# Fitting a helical minibinder to EBQ80_01025

The surface this binder covers is largely helical and rich in methionine, with greasy patches bordered by polar side chains. It belongs to the nucleoid-associated protein EBQ80_01025 from Pseudomonadota, and the sequence shown may be a single domain of that protein.

Target sequence: MNNMFNMMKKAQEMQKNLQLAQTEIAQATFTGTAASGLVTITINGEHAIQTVDIKPQSVDITDLSLLADLVKIAYNDALQKAQTMAKQKMQAITGGLNIPGL

Starting binder, with 65 residues in three helices: MSAEEEVREVLEEILRQSGGKSYKEKIREFLEKVYEKAAEAERRGDDESAFALRSLARAVEEVLS

The predicted pose of the binder on its target:
Amino acid sequence: MNNMFNMMKKAQEMQKNLQLAQTEIAQATFTGTAASGLVTITINGEHAIQTVDIKPQSVDITDLSLLADLVKIAYNDALQKAQTMAKQKMQAITGGLNIPGL
Amino acid sequence: MSAEEEVREVLEEILRQSGGKSYKEKIREFLEKVYEKAAEAERRGDDESAFALRSLARAVEEVLS
Repeated sequence: MNNMFNMMKKAQEMQKNLQLAQTEIAQATFTGTAASGLVTITINGEHAIQTVDIKPQSVDITDLSLLADLVKIAYNDALQKAQTMAKQKMQAITGGLNIPGL
Repeated sequence: MSAEEEVREVLEEILRQSGGKSYKEKIREFLEKVYEKAAEAERRGDDESAFALRSLARAVEEVLS
């Protein structure tokens, strides 16, 4: 059995899987919420904010520090989901290949 | 600190974190490690491992291009 040929196949399989995951993540949005949906933020796979939705009945304009906290919570919730997906994809693609030196 | 300043600080923190470790950055980190391992293999004279690791690096680079 040709070990060099087998390694080339594994490298091309990894390349294909990395590209597929990159395409999937580029098309994904990740939604974070705070206070049962009073603030909702979506981000893309590059962590850029796509939308911010703030329910107006939840805003106390005399206390904007609460709104600031809810925005931070919603963004960090979205960010955690995006990073979890990226971590899981990388682990599945790179951790399943037995490549010397890695 | 006023509430307006707190909101601005939160928004600025979000902008800083938006450049955090994305999937593309994780691919770049992996590529850097592959290059490091290839260089280590070259230094120890393990040409078979060095060739395999450089071939993997080229495949990963195509994903980023």

All structures and effects on binding described here come from computer prediction, and none from a laboratory measurement. In each step, a script makes one or more replacements in the binder, and the result is compared with the best design so far.

## Along the target's N-terminal helix

Q: In step 1, does E62Y reduce the binder's predicted hold on the target?

A: Yes, the predicted hold is reduced, and the replacement is dropped. The binder's E62, on helix 3, only grazes the target's Q15. With tyrosine there, the binder cannot be placed reliably. A bulky ring may suit this polar edge poorly, but so faint a contact does not explain the loss.

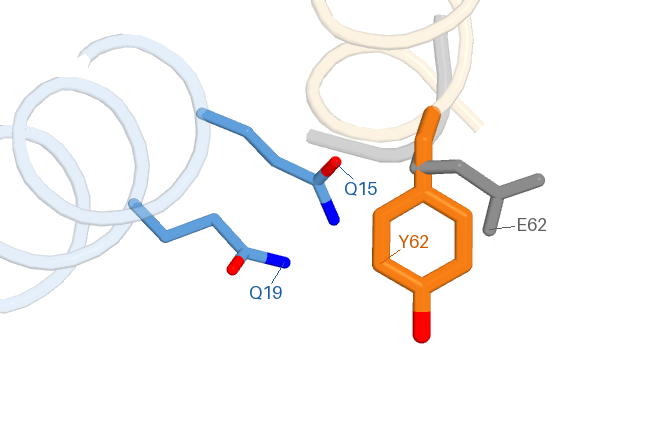
E62Y near the target's Q15 and Q19, with the old side chain gray, the new one orange and target residues blue. Dashes in these pictures mark polar contacts in a single prediction; only those that persist from model to model count as bonds in the text.

Q: Step 2 pairs Y23F with L56V; do they push the predicted affinity up or down?

A: Up, and this becomes the best design so far. On binder helix 2, Y23 hydrogen-bonds to the backbone of the target's L18 and nestles among its A21, Q22, I25, A86 and M90. Phenylalanine gives up that bond, keeps those neighbors and adds the target's L18 and K89, so this mostly greasy pocket may not need a hydroxyl. On helix 3, the smaller V56 trades the target's A11 and I99 for M14 and L97. Either replacement could be responsible.

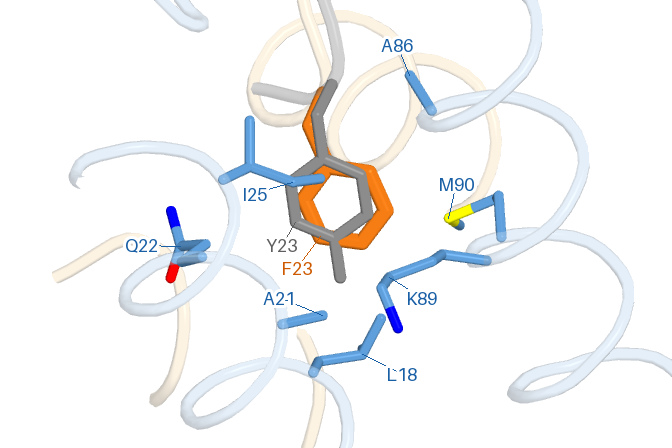
Y23F among the target's L18, A21, Q22, I25, A86, K89 and M90.

Q: Would L53V and A59Q, in step 3, be worth keeping for binding?

A: Not especially; predicted binding barely changes, and neither is kept. On binder helix 3, shortening L53 loses its contact with the target's I99, while the longer Q59 adds the target's Q12 to A11 and Q15. The changes may offset each other, or both may matter little.

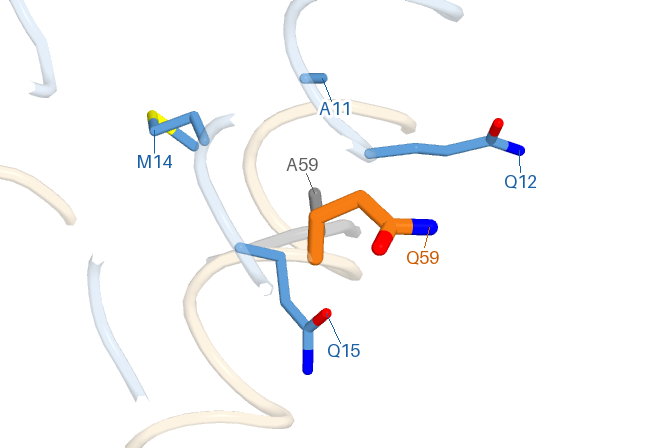
A59Q beside the target's A11, Q12, M14 and Q15.

## Around binder helix 2

Q: Do K24Y, K26W and F51D, in step 4, loosen the modelled grip?

A: Yes, the modelled grip loosens, and all are discarded. Beforehand, the binder's K24 brushes the target's Q22, K26 leans on the target's A86 and K87, and F51, on helix 3, covers the target's M4 and M8. The variant has no trustworthy placement, so blame cannot be divided between the new rings and the new charge.

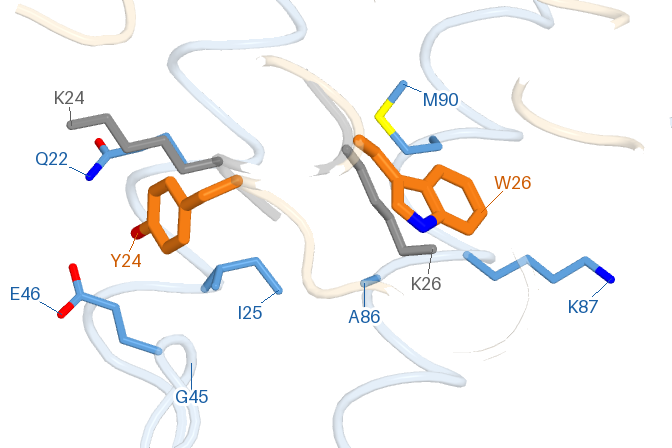
K26W and K24Y near the target's Q22, E46, A86, K87 and M90.

Q: Which way do K26L and F30Q move the expected affinity in step 5?

A: Far down, so both are left behind. The binder's K26 lies against the target's A86 and K87, and F30 against the target's M14, M90 and T94. No dependable arrangement emerges afterward. A polar amide is plausibly a poor substitute for a ring between methionines, though K26L may contribute.

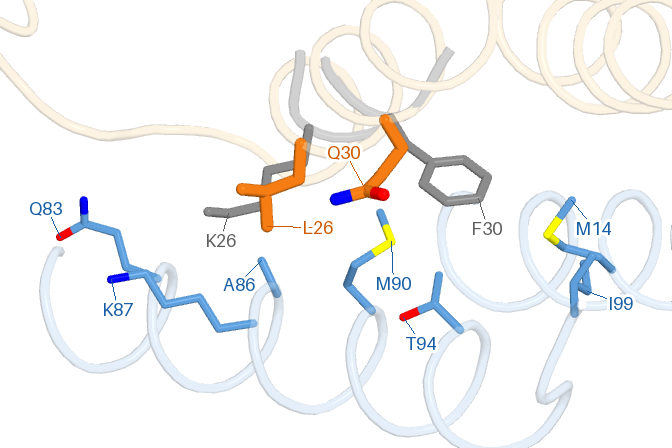
K26L and F30Q with the target's M14, A86, K87, M90 and T94.

Q: If step 6's F30N, S49P and E62D were adopted, would binding benefit?

A: No, predicted binding declines sharply, and the bound position becomes uncertain, so none is adopted. The binder's F30 again gives way to a polar residue facing the target's M14, M90 and T94. Its S49 and E62 only skim the target, at P100 and at Q15 and Q19 respectively. Losing the ring is a likely cause, but proline could also disturb helix 3.

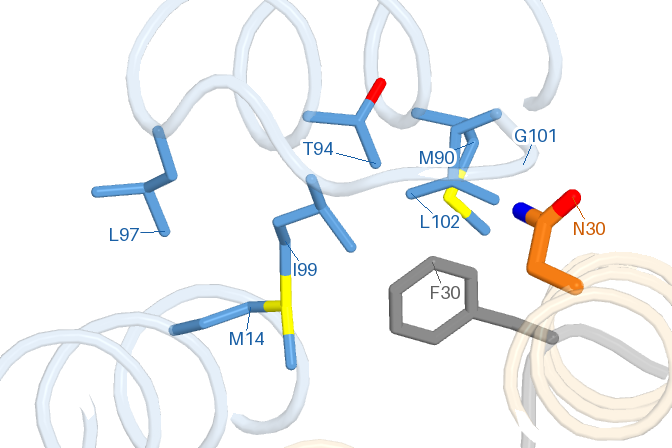
F30N near the target's M14, M90, T94 and L97.

Q: In step 7, do F23D, K24R and R44K weaken the predicted hold?

A: Yes, the predicted hold is far weaker, and the set is rejected. The binder's K24 hardly meets the target, R44 has no lasting contact, and both keep their charge. F23, however, fills the pocket around the target's L18, I25, A86 and M90. Burying aspartate there would be costly, which may be why the variant finds no convincing fit.

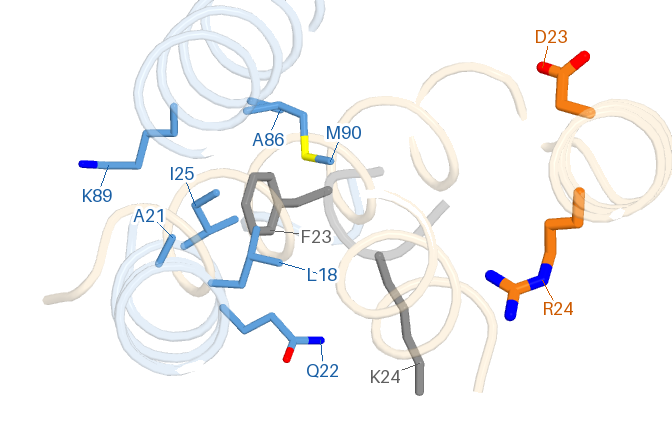
F23D and K24R, laid onto the earlier design's pose, near the target's L18, Q22, I25 and M90.

## The edges and center of the contact surface

Q: Do D47E and E48M, in step 8, raise or lower the computed affinity?

A: Neither, it seems, and they are not carried forward. Both sit at the start of binder helix 3. Position 47 makes no steady contact either way, and position 48 meets the target's M4 as glutamate or methionine. A greasier side chain apparently offers little here.

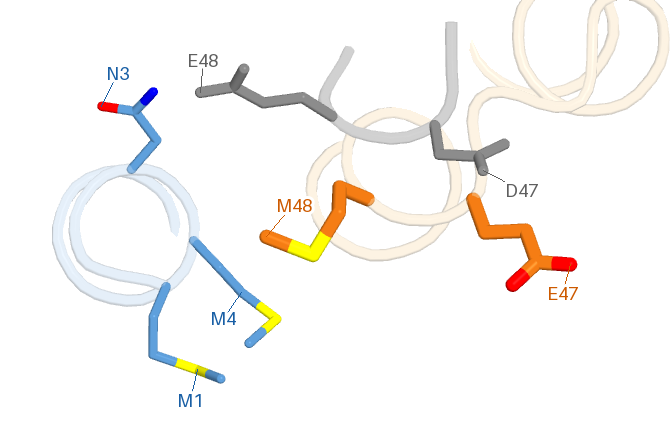
E48M and D47E beside the target's M1, N3 and M4.

Q: Are S22T and K24R, in step 9, worth keeping?

A: Yes, predicted binding improves, and both stay. In the loop before binder helix 2, S22 just reaches the target's G45, E46 and H47, whereas T22 settles against E46 and H47. Its extra methyl group may make the fit snugger. Binder position 24 still only brushes the target's Q22, although the two effects cannot be separated.

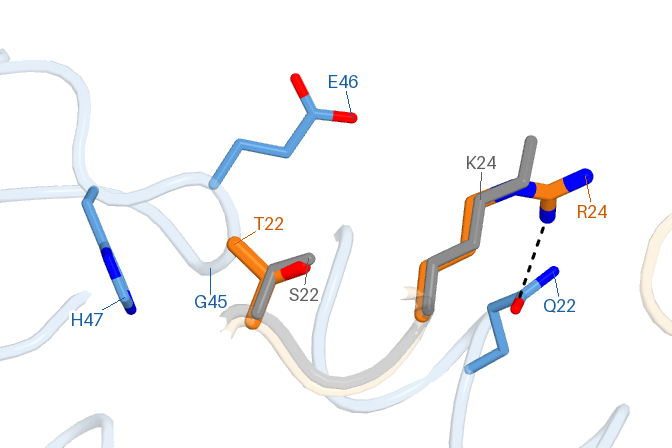
S22T and K24R near the target's Q22, G45, E46 and H47.

Q: Does step 10, with L15I and S55L, reduce the modelled hold?

A: No, the modelled hold becomes firmer, giving a new best design so far. On binder helix 3, S55 scarcely reaches the target's M8 and A11. Leucine rests against M8, a natural nonpolar partner, while the binder's F51 lets go of it. Position 15, on binder helix 1, has no steady target contact before or after, but could help indirectly.

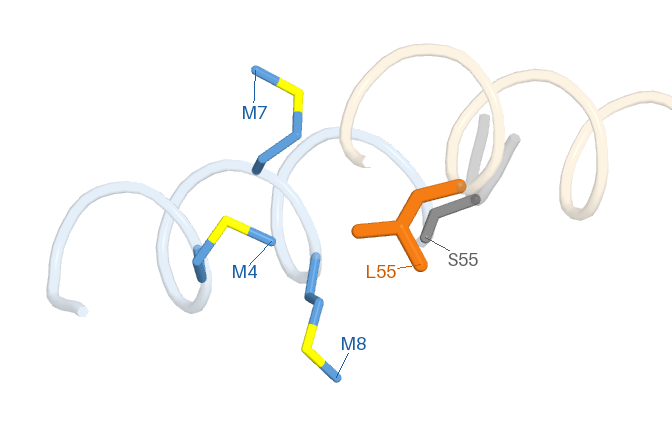
S55L alongside the target's M4, M7 and M8.

Q: In step 11, do F30L and E32R send the predicted affinity up or down?

A: Down, and both are dropped. The binder's F30 presses on the target's M14 and T94, while L30 only grazes the target's L18, M90 and T94. Nearby, the binder's I27 and V60 also lose contacts, and its position 32 stays clear of the target. This suggests that position 30 needs the ring's size as well as its greasiness.

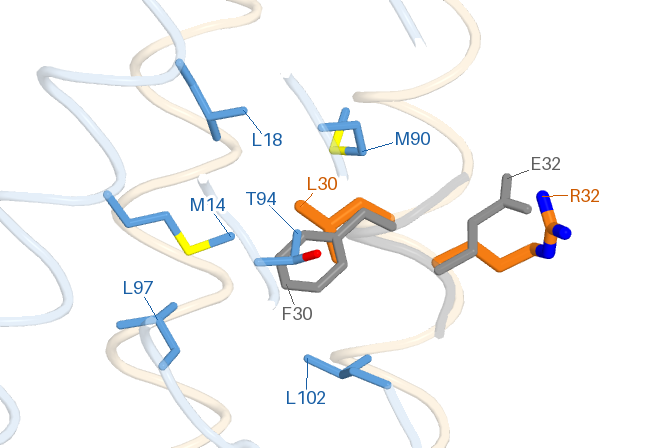
F30L and E32R, with the target's M14, L18, M90 and T94.

Q: Would binding gain from F51L and V63P in step 12?

A: No, predicted binding declines, so neither is retained. The binder's L51 still touches the target's M4. P63 keeps valine's contacts with the target's Q15, L18 and Q19 and adds a backbone hydrogen bond to Q22. These contacts do not explain the decline, though proline may strain the end of helix 3.

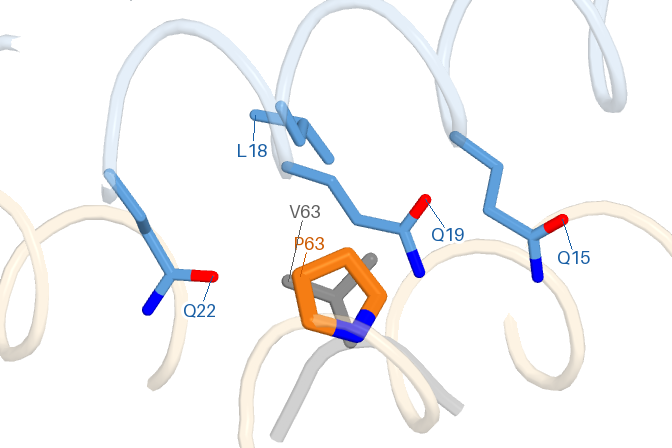
V63P beside the target's Q15, L18, Q19 and Q22.

## Across the target's methionines

Q: Does K26M, alone in step 13, loosen the predicted grip?

A: No, the predicted grip tightens, and M26 is kept. Lysine here touches the target's A86, and methionine also reaches M90, probably because a flexible, uncharged chain suits that greasy neighbor. The binder shifts as well. On its helix 1, L11 moves from the target's V71 to M90 and T94, I14 leaves the target's K72 and Y75, and E4 forms a salt bridge with the target's K10. The gain may therefore extend beyond the local contact.

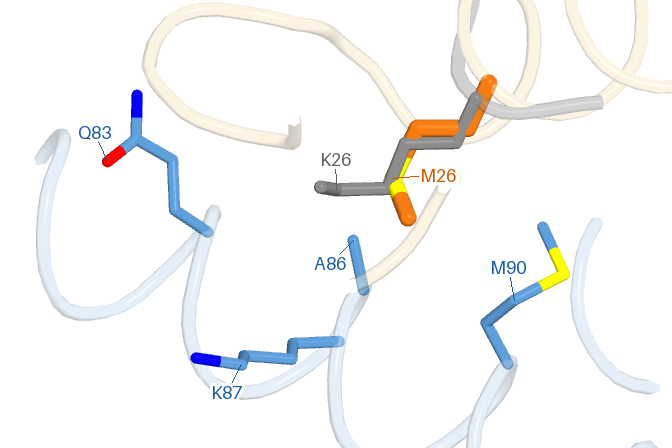
K26M near the target's Q83, A86, K87 and M90.

Q: Where do F51E and A59I take the expected affinity in step 14?

A: Down, and the pair is set aside. The binder's E51 still meets the target's M4, while I59 adds the target's M8 and Q12 to A11 and Q15. The binder shifts, losing the E4 salt bridge and L11's contacts with the target's M90 and T94. The branched isoleucine may disturb how helix 3 sits, despite touching more residues.

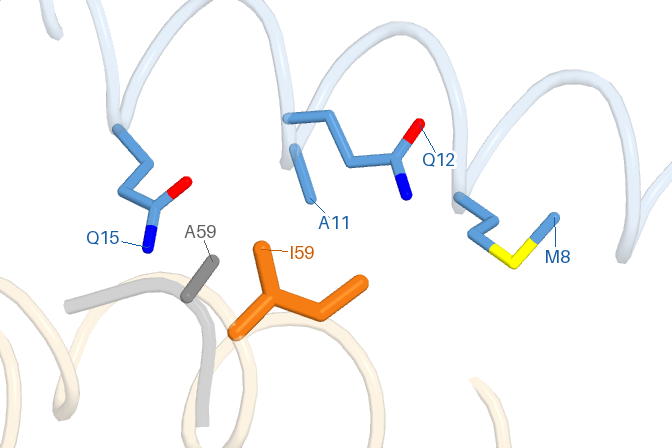
A59I among the target's M8, A11, Q12 and Q15.

Q: Would step 15's F23H and V63N be worth adopting?

A: No, predicted binding falls steeply, and both are discarded. The binder's H23 keeps the target's I25, A86 and M90 but loses L18, A21, Q22 and K89. The binder's N63 loses the target's Q15 and gains a backbone hydrogen bond to Q22. Both put polar groups near the target's L18, and the smaller ring probably fills the pocket less well.

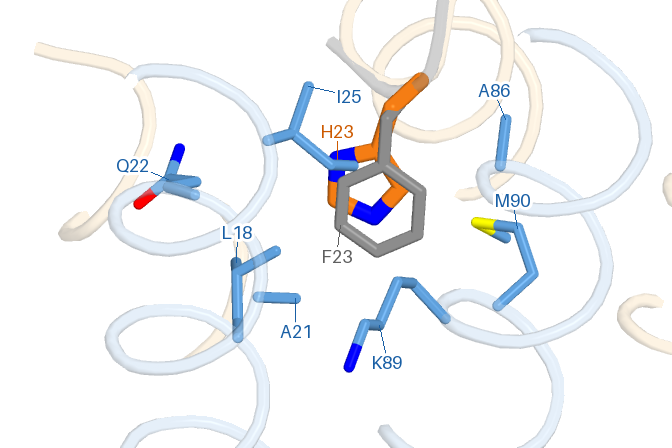
F23H with the target's L18, A21, Q22, I25, A86, K89 and M90.

Q: In step 16, do Q17E, F51E and A52E lessen the computed hold?

A: No, the computed hold strengthens, and all three are carried forward. The binder's A52 touches the target's M7, and the longer glutamate also reaches M4, perhaps laying its carbon stem on the methionines with its charge in water. The binder's E51 stays on M4, and position 17 makes no steady contact. F51E also appears in step 14, so its effect seems to depend on its companions.

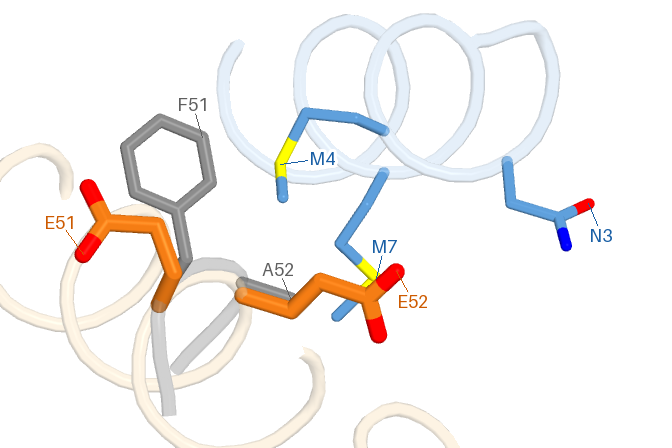
A52E and F51E near the target's N3, M4 and M7.

## The polar rim and the target's N-terminus

Q: Do E12I and R24N, in step 17, lift or lower the predicted affinity?

A: They lower it, and neither is kept. In the best design so far, the binder's R24 forms a salt bridge with the target's E46. Asparagine offers only neutral hydrogen bonds, to the target's Q22 and E46. On binder helix 1, E12 skims the target's T94, whereas I12 lies against the target's L97 and I99. Losing the charge pair may outweigh that added packing.

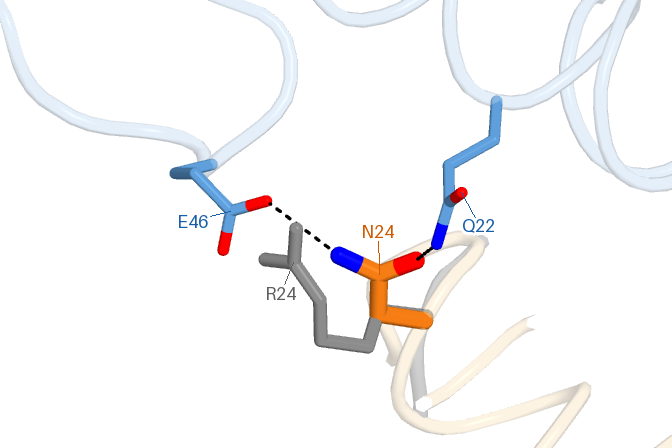
R24N beside the target's Q22 and E46.

Q: Do K21F and A59T, in step 18, earn a place in the binder?

A: No, predicted binding declines with them. Binder loop position 21 bonds through the backbone to the target's Q83 with either side chain. The binder's T59 touches the target's A11, Q12 and Q15 but loses alanine's backbone hydrogen bond to Q15. As with isoleucine, branching close to the backbone may be awkward here, though K21F could share the blame.

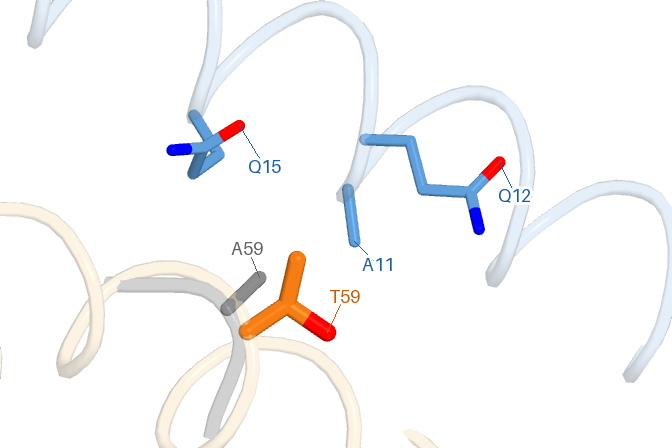
A59T beside the target's A11, Q12 and Q15.

Q: In step 19, do R8K, E48Q and E52I reduce the modelled hold?

A: No, the modelled hold is about the same, and they are not adopted. The binder's R8 grazes the target's T94 and L97, while K8 hydrogen-bonds to the target's N98. Binder position 48 stays marginal, near the target's N3. I52 covers the target's M4 and M7 just as glutamate does, suggesting that reach matters more there than charge.

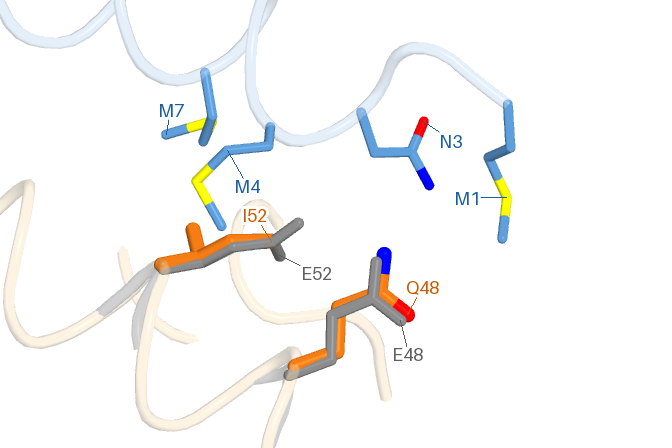
E52I and E48Q near the target's M1, N3, M4 and M7.

## What this target wants from a binder

The best design overall comes from step 16 and carries L15I, Q17E, S22T, Y23F, K24R, K26M, F51E, A52E, S55L and L56V. It is predicted to bind far better than the starting design, with a confidently modelled interface.

Final sequence: MSAEEEVREVLEEIIRESGGKTFREMIREFLEKVYEKAAEAERRGDDESAEELRLVARAVEEVLS

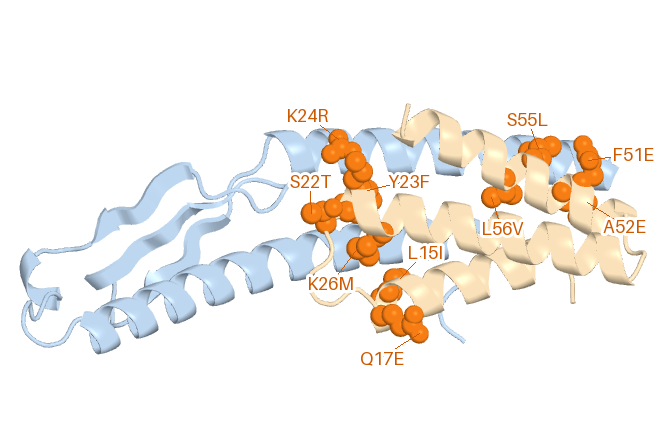
The whole final complex, with the target pale blue, the binder pale orange and side chains that differ from the start as orange spheres.

The predictions favor a nonpolar center on binder helix 2: F23 in the pocket lined by the target's L18, I25, A86 and M90, a flexible M26 against the target's A86 and M90, and F30 on the target's M14. Only M26 is shown to help on its own.

Along binder helix 3, they favor a side chain at 52 that reaches the target's M4 and M7, with L55 on the target's M8 and V56 on M7 and M14. A small A59 suits the target's A11 and Q15, and V63 sits against the target's L18. Binder position 51 can do without a ring. At the rim, they favor the binder's T22 and a positive R24 beside the target's E46.

The predictions argue against charged or weakly packing polar residues at binder position 23, polar or smaller ones at 30, branching near the backbone at 59, tyrosine at 62 and proline in helix 3. Most of these warnings are inferred from combined replacements, and extra contacts alone do not ensure better predicted binding.